Q: A tyrosine on the target, an outer membrane efflux protein from Anaerovirgula multivorans, lies against two helices of a 79-residue minibinder.

The target sequence, possibly a single domain, is: MSITILIYPSVEISVRKAYMDMIDAYESVVMLEQTERQLQKAYDVTRVKYENGLGTNIELLEIVNQLKEIKLNKSKAQLGYNLANKQFEISYGVGLSSTP

The starting binder is: MSKKELKKEFKKIEKKAKKLIKKLEKSGFSREEIIAELYYAAKAKYGKIVEESDDEEEVENAVILFALINKFLQEEKEQ

A model of the two together, with the target as the first chain:
């Protein structure tokens, strides 16, 4: 048994895993964008209701908090997607372009 | 394929994709819809190679091209 055998399977899995990670990251961003749009619409409706005396500020604050969480999660997902693409580009673009 | 040939192939794809994006926008599709469709087309094409090919070089080249296409699509989405 040699270290070469252990290293070789890890490199091969890494390439296929990198592909799957890029897919997962992108589709997470898309899902969070859809959720954000839905919450933004809910915020807009709730805000109009509140401004016209038909709702509570507690309802509005709940949606604002949810929007903050979704925007943060979307930013994290976008960063993860950009890093996955950049990491892959460095690993194999480095082999294609200028740095090993 | 060599590294130089992969970059050349990507540039051909990039040119075709830019033309297609403009054409579809004129037909009434949103940029977001177009980018999503291009993403899933690339996923289908290169995902088949990644899942089915026994040729490690072919798989690596497919993943490299897919990664370049993803980067391009994200840039086009953000403008």

Which tyrosine is it, and what surrounds it?

A: It is the target's Y19, which meets binder helices 2 and 3. It belongs to a helical surface whose nonpolar and aromatic residues include M22, I23, Y26, Y81, F88 and Y92. Charged target residues E27, E33, R37 and E89 form salt bridges with the starting binder. All structures and binding effects here are computed, with no experimental measurements behind them.

Q: What does the first round, E33D in binder helix 2, do?

A: Predicted binding is essentially unchanged. The binder's E33 has no consistent contact with the target, and neither does the shorter aspartate. The starting sequence remains the working design, the one on which the next change is made.

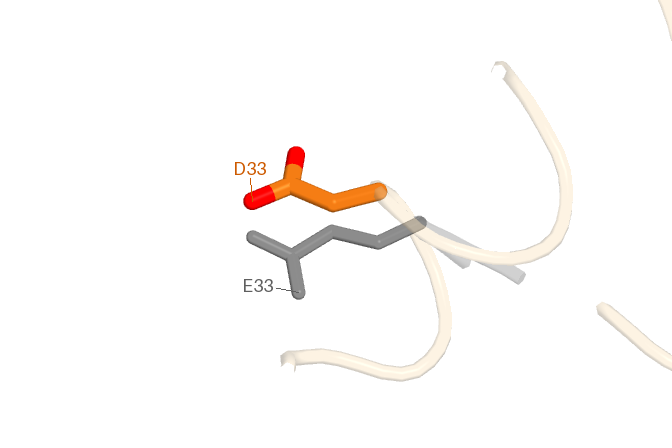
Binder change E33D, with the old side chain gray and the new one orange; target residues, otherwise blue, are too distant to be drawn. Only one of the repeated predictions is pictured each time, with dashes for its possible hydrogen bonds; the text counts only contacts that most of the models share.

Q: What about Y39E, also in helix 2?

A: It is predicted to impair binding and is dropped. The binder's Y39 rests against target Y26 and E27, whereas the glutamate variant cannot be placed reliably. Losing the ring and bringing a negative charge near E27 are plausible causes, though the uncertain structure cannot confirm either.

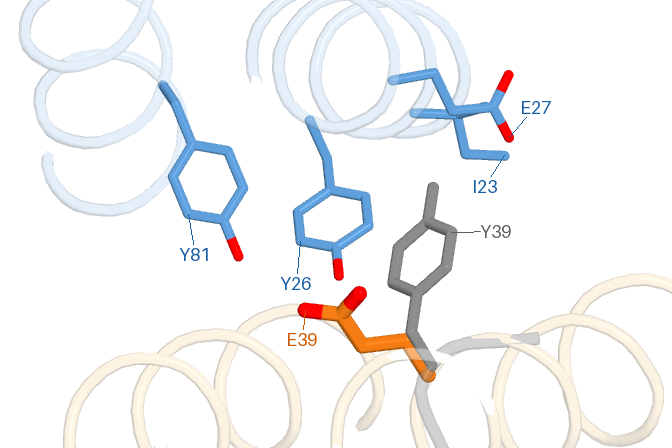
Y39E, with the variant laid onto the earlier design's pose, beside target I23, Y26, E27 and Y81.

Q: How does N70V in helix 3 fare?

A: Predicted binding is stronger, and V70 enters the working design. The asparagine only grazes target M22 and Y81, while valine sits against the rings of Y26 and Y81. Binder V50 also gains packing with target R16. A compact nonpolar side chain probably suits this aromatic patch better than an amide, which is costly to remove from water.

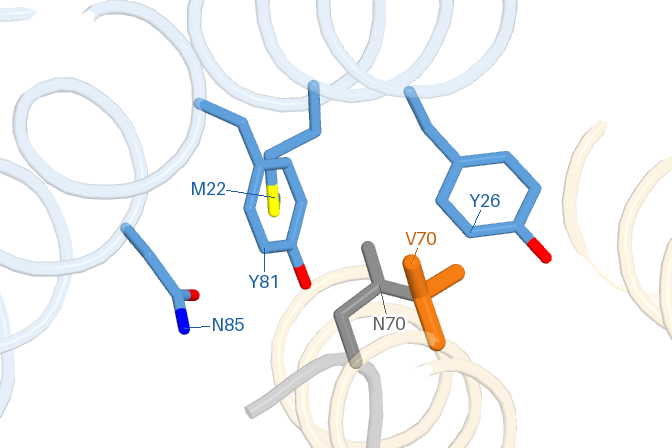
N70V among target residues M22, Y26, Y81 and N85.

Q: And V63M, on the same helix?

A: It ranks higher and is carried forward with V70. Valine contacts target V15, Y19 and F88; methionine lies against Y19 and reaches Y92. Its longer, flexible chain may fit between the rings more easily.

Contacts shift elsewhere too. Binder K77 gains packing with target Y26 and E33, and binder E32 comes near the like charge of target E33. Binder K43 and G47 lose their backbone hydrogen bonds to Y19, and K43 leaves target I23, so the effect may not be purely local.

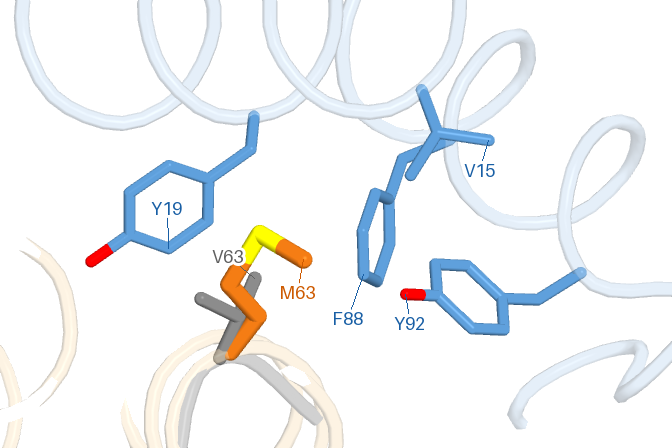
V63M, with the old binder laid onto the new pose, beside target V15, Y19, F88 and Y92.

Q: What happens with E32D in helix 2?

A: The ranking hardly moves, so the binder keeps E32. Aspartate gives up the salt bridge to target R37 and the packing with target E33, while staying near the latter's negative charge. Binder Y40 newly touches target V30, and binder E60 hydrogen-bonds to target Y92, which may compensate.

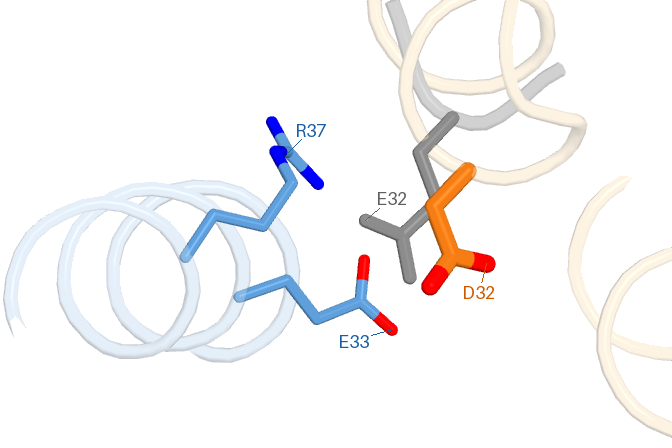
E32D near target residues E33 and R37.

Q: What does histidine do at binder position 39, as Y39H?

A: Predicted affinity is far lower, and tyrosine stays. Histidine still lies against target Y26 and E27, but lacks the hydrogen bond that Y39 makes to E27 in the working design. That loss need not be the cause: the smaller, more polar ring may simply cover this surface poorly.

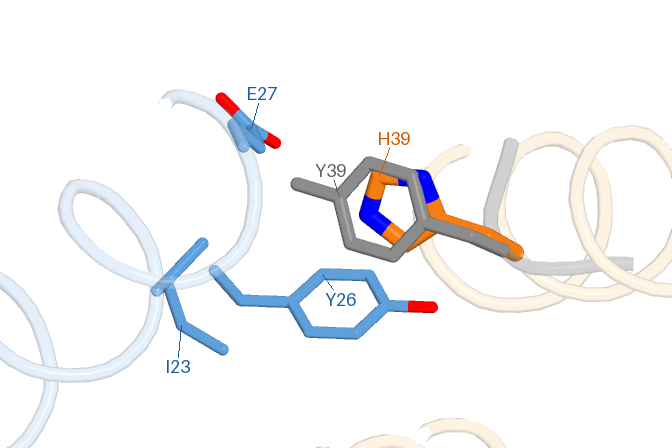
Y39H with target residues I23, Y26 and E27.

Q: Does E60D in helix 3 make a difference?

A: Predicted binding stays about level, and the change is not kept. Glutamate leans on target Y92, while aspartate only brushes target R16. This suggests that the packing of E60 contributes little.

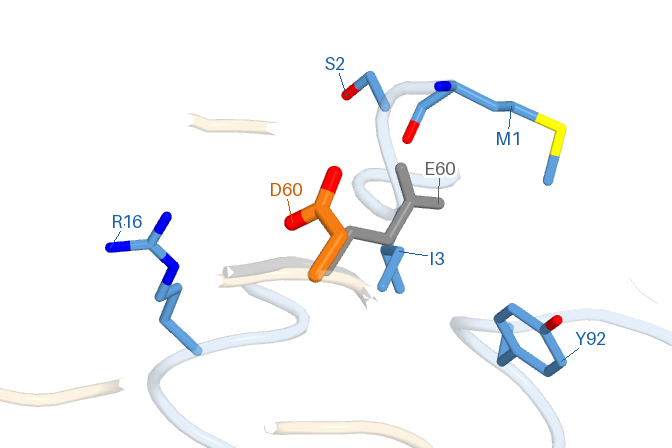
E60D with target residues M1, S2, I3, R16 and Y92.

Q: What follows from K77E, further along helix 3?

A: The variant is less likely to bind, by the model, so K77 remains. Lysine lies along target Y26 and E33 and forms a salt bridge with the latter. Glutamate loses those contacts and sets its negative charge beside that same acid, probably turning attraction into repulsion.

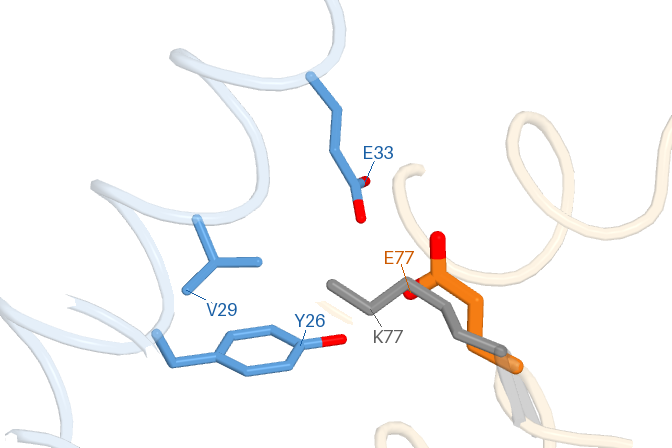
K77E beside target residues Y26, V29 and E33.

Q: How does the round with F66Y in helix 3 turn out?

A: Predicted binding is much weaker, and F66 is retained. Both rings contact target Y19 and I23, and binder E60 even gains a hydrogen bond to target Y92, so the contacts do not explain the drop. One possibility is that the added hydroxyl is buried without a partner.

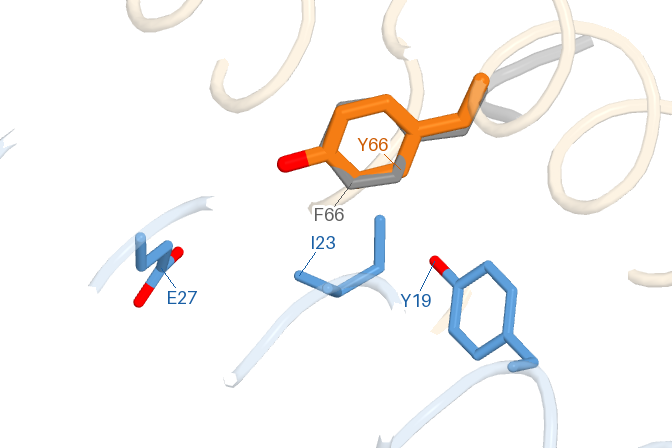
F66Y with target residues Y19, I23 and E27.

Q: And Y39F, back in helix 2?

A: This is predicted to improve binding, and F39 joins M63 and V70 in the working design. Phenylalanine gives up the hydrogen bond to target E27, keeps the packing with Y26 and E27, and adds I23. The neighbouring binder residue Y40 now touches E27 and hydrogen-bonds to it, while binder K77 loses contact with target Y26. Position 39 seems to need a large nonpolar ring more than a polar group.

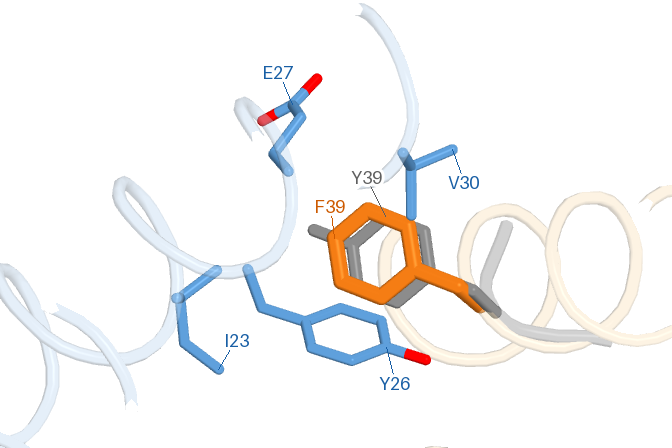
Y39F among target residues I23, Y26, E27 and V30.

Q: What does the binder change E33D do in this working design?

A: Once again it ranks about the same and is left out. Here the glutamate skims target R37, and aspartate forms a salt bridge with it. An ion pair at the edge of an interface competes with water, which may be why it brings no clear gain.

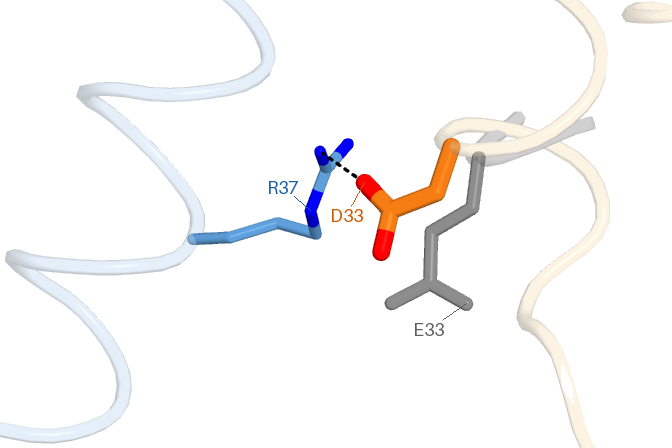
Binder change E33D beside target residue R37.

Q: What comes of F39M?

A: It ranks far lower, so F39 stays. The phenyl ring covers target I23, Y26 and E27, but with methionine the model finds no dependable arrangement of the complex. Taken with the other variants here, this suggests that being nonpolar is not enough and that the flat ring shape matters too.

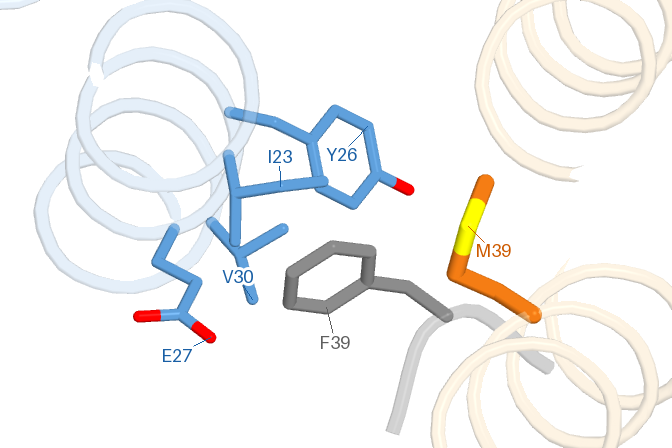
F39M with target residues I23, Y26, E27 and V30.

Q: How about V70E in helix 3?

A: The change is predicted to impair binding severely and is discarded. Glutamate reaches target Y26 and Y81 just as valine does, but probably pays heavily for holding a charge against those rings. Binder F39 also loses contact with target I23, and binder Y40 loses its hydrogen bond to target E27.

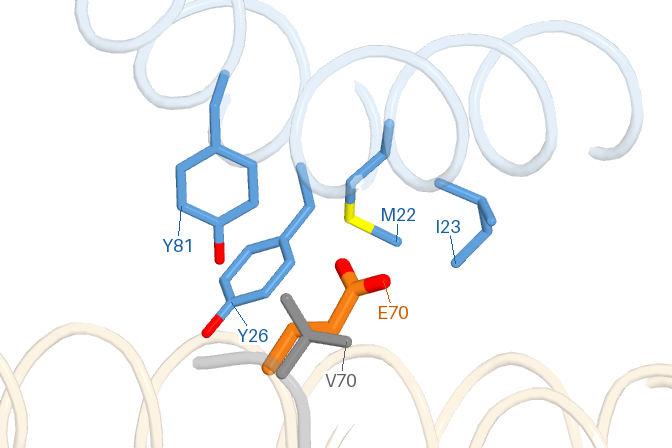
V70E among target residues M22, I23, Y26 and Y81.

Q: What is the effect of E32Q in helix 2?

A: Predicted affinity is much the same, and E32 is kept. Glutamate pairs with target R37 but sits near the like charge of target E33. Neutral glutamine touches and hydrogen-bonds to both. Removing an attraction and a repulsion together may leave the balance about even.

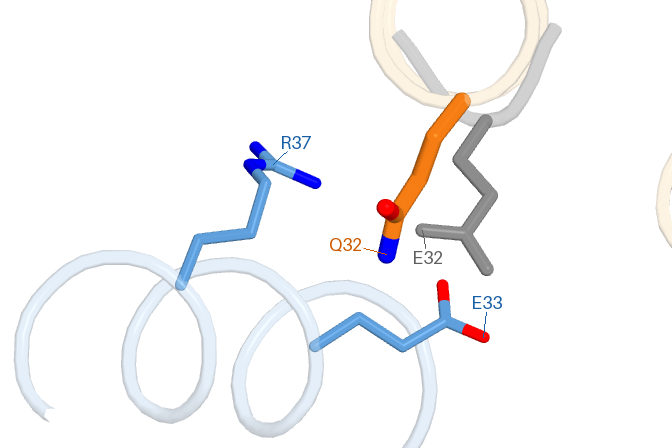
E32Q beside target residues E33 and R37.

Q: Where does I64L in helix 3 come out?

A: It ranks roughly level with the working design and is not adopted. Isoleucine touches target Y92, and leucine adds F88. Binder V59 and E60 also reach target L6 and T4 respectively, with E60 hydrogen-bonding to the backbone of target I5. Extra contacts alone evidently do not ensure stronger predicted binding.

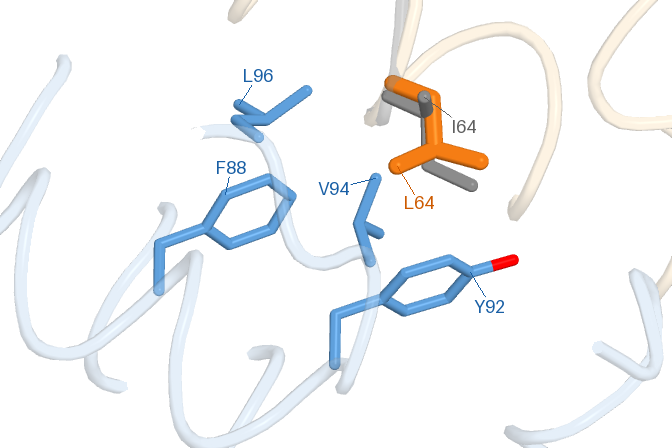
I64L with target residues F88, Y92, V94 and L96.

Q: And M63Y, next to it?

A: By the model, this variant is far less likely to bind, so M63 remains. In the current working design, methionine nestles against target Y19 and F88. Tyrosine keeps both and adds a hydrogen bond to target R16, so the contacts leave the result unexplained. Its rigid, bulky ring may fit poorly where a flexible chain can adapt.

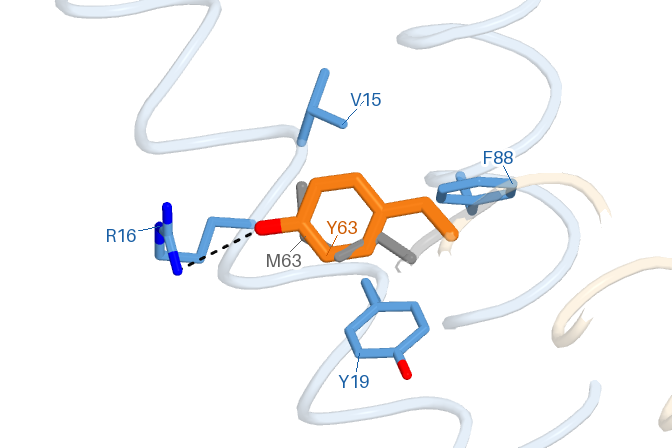
M63Y among target residues V15, R16, Y19 and F88.

Q: What does K3Y do, over in helix 1?

A: Predicted binding is about the same, and K3 stays. Lysine touches G95 in a target loop, while tyrosine meets target Y92 instead. Neither contact appears to offer an advantage over the other.

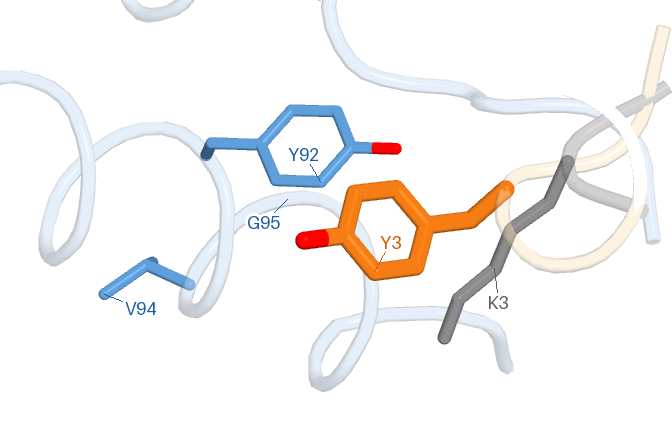
K3Y near target residues Y92, V94 and G95.

Q: Which design ranks highest overall?

A: The one carrying Y39F, V63M and N70V. Its predicted binding is far stronger than that of the starting binder, and its interface is modelled with confidence.

Its sequence is: MSKKELKKEFKKIEKKAKKLIKKLEKSGFSREEIIAELFYAAKAKYGKIVEESDDEEEVENAMILFALIVKFLQEEKEQ

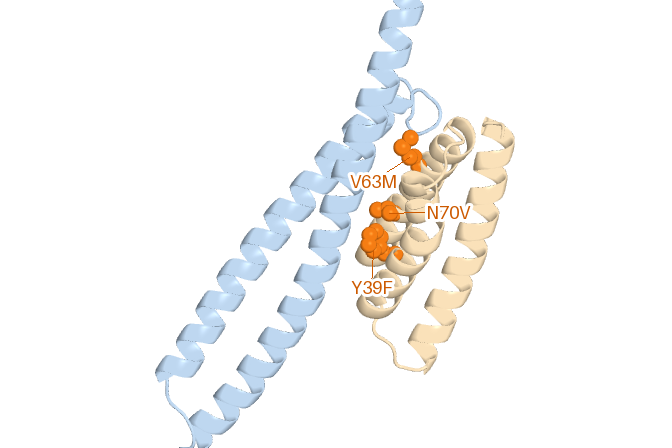
The whole final complex, with the target pale blue, the binder pale orange, and the side chains changed by Y39F, V63M and N70V as orange spheres.

Q: What does this target want from a binder?

A: The predictions favor a closely fitted nonpolar core on binder helices 2 and 3. Among the side chains tried, that means phenylalanine at 39 against target I23, Y26 and E27, and phenylalanine at 66 against Y19 and I23. It also means flexible methionine at 63 beside target Y19 and F88, and compact valine at 70 against Y26 and Y81.

Around that core, they favor a positive side chain at binder position 77, facing target E33. The final model also pairs binder Y40 and K43 with target E27, binder K71 with target E89, and binder Q74 with target Q78. Binder V50 meets target R16 and Y19, and binder A67 meets M22 and F88, though no round tests these positions or those polar pairs. Binder positions 3, 32, 33, 60 and 64 tolerate the changes tried without clear benefit.

The predictions argue against glutamate at binder positions 39, 70 and 77, histidine or methionine at 39, and tyrosine at 63 or 66. In the core, they favor matching shape and low polarity over an extra hydrogen bond.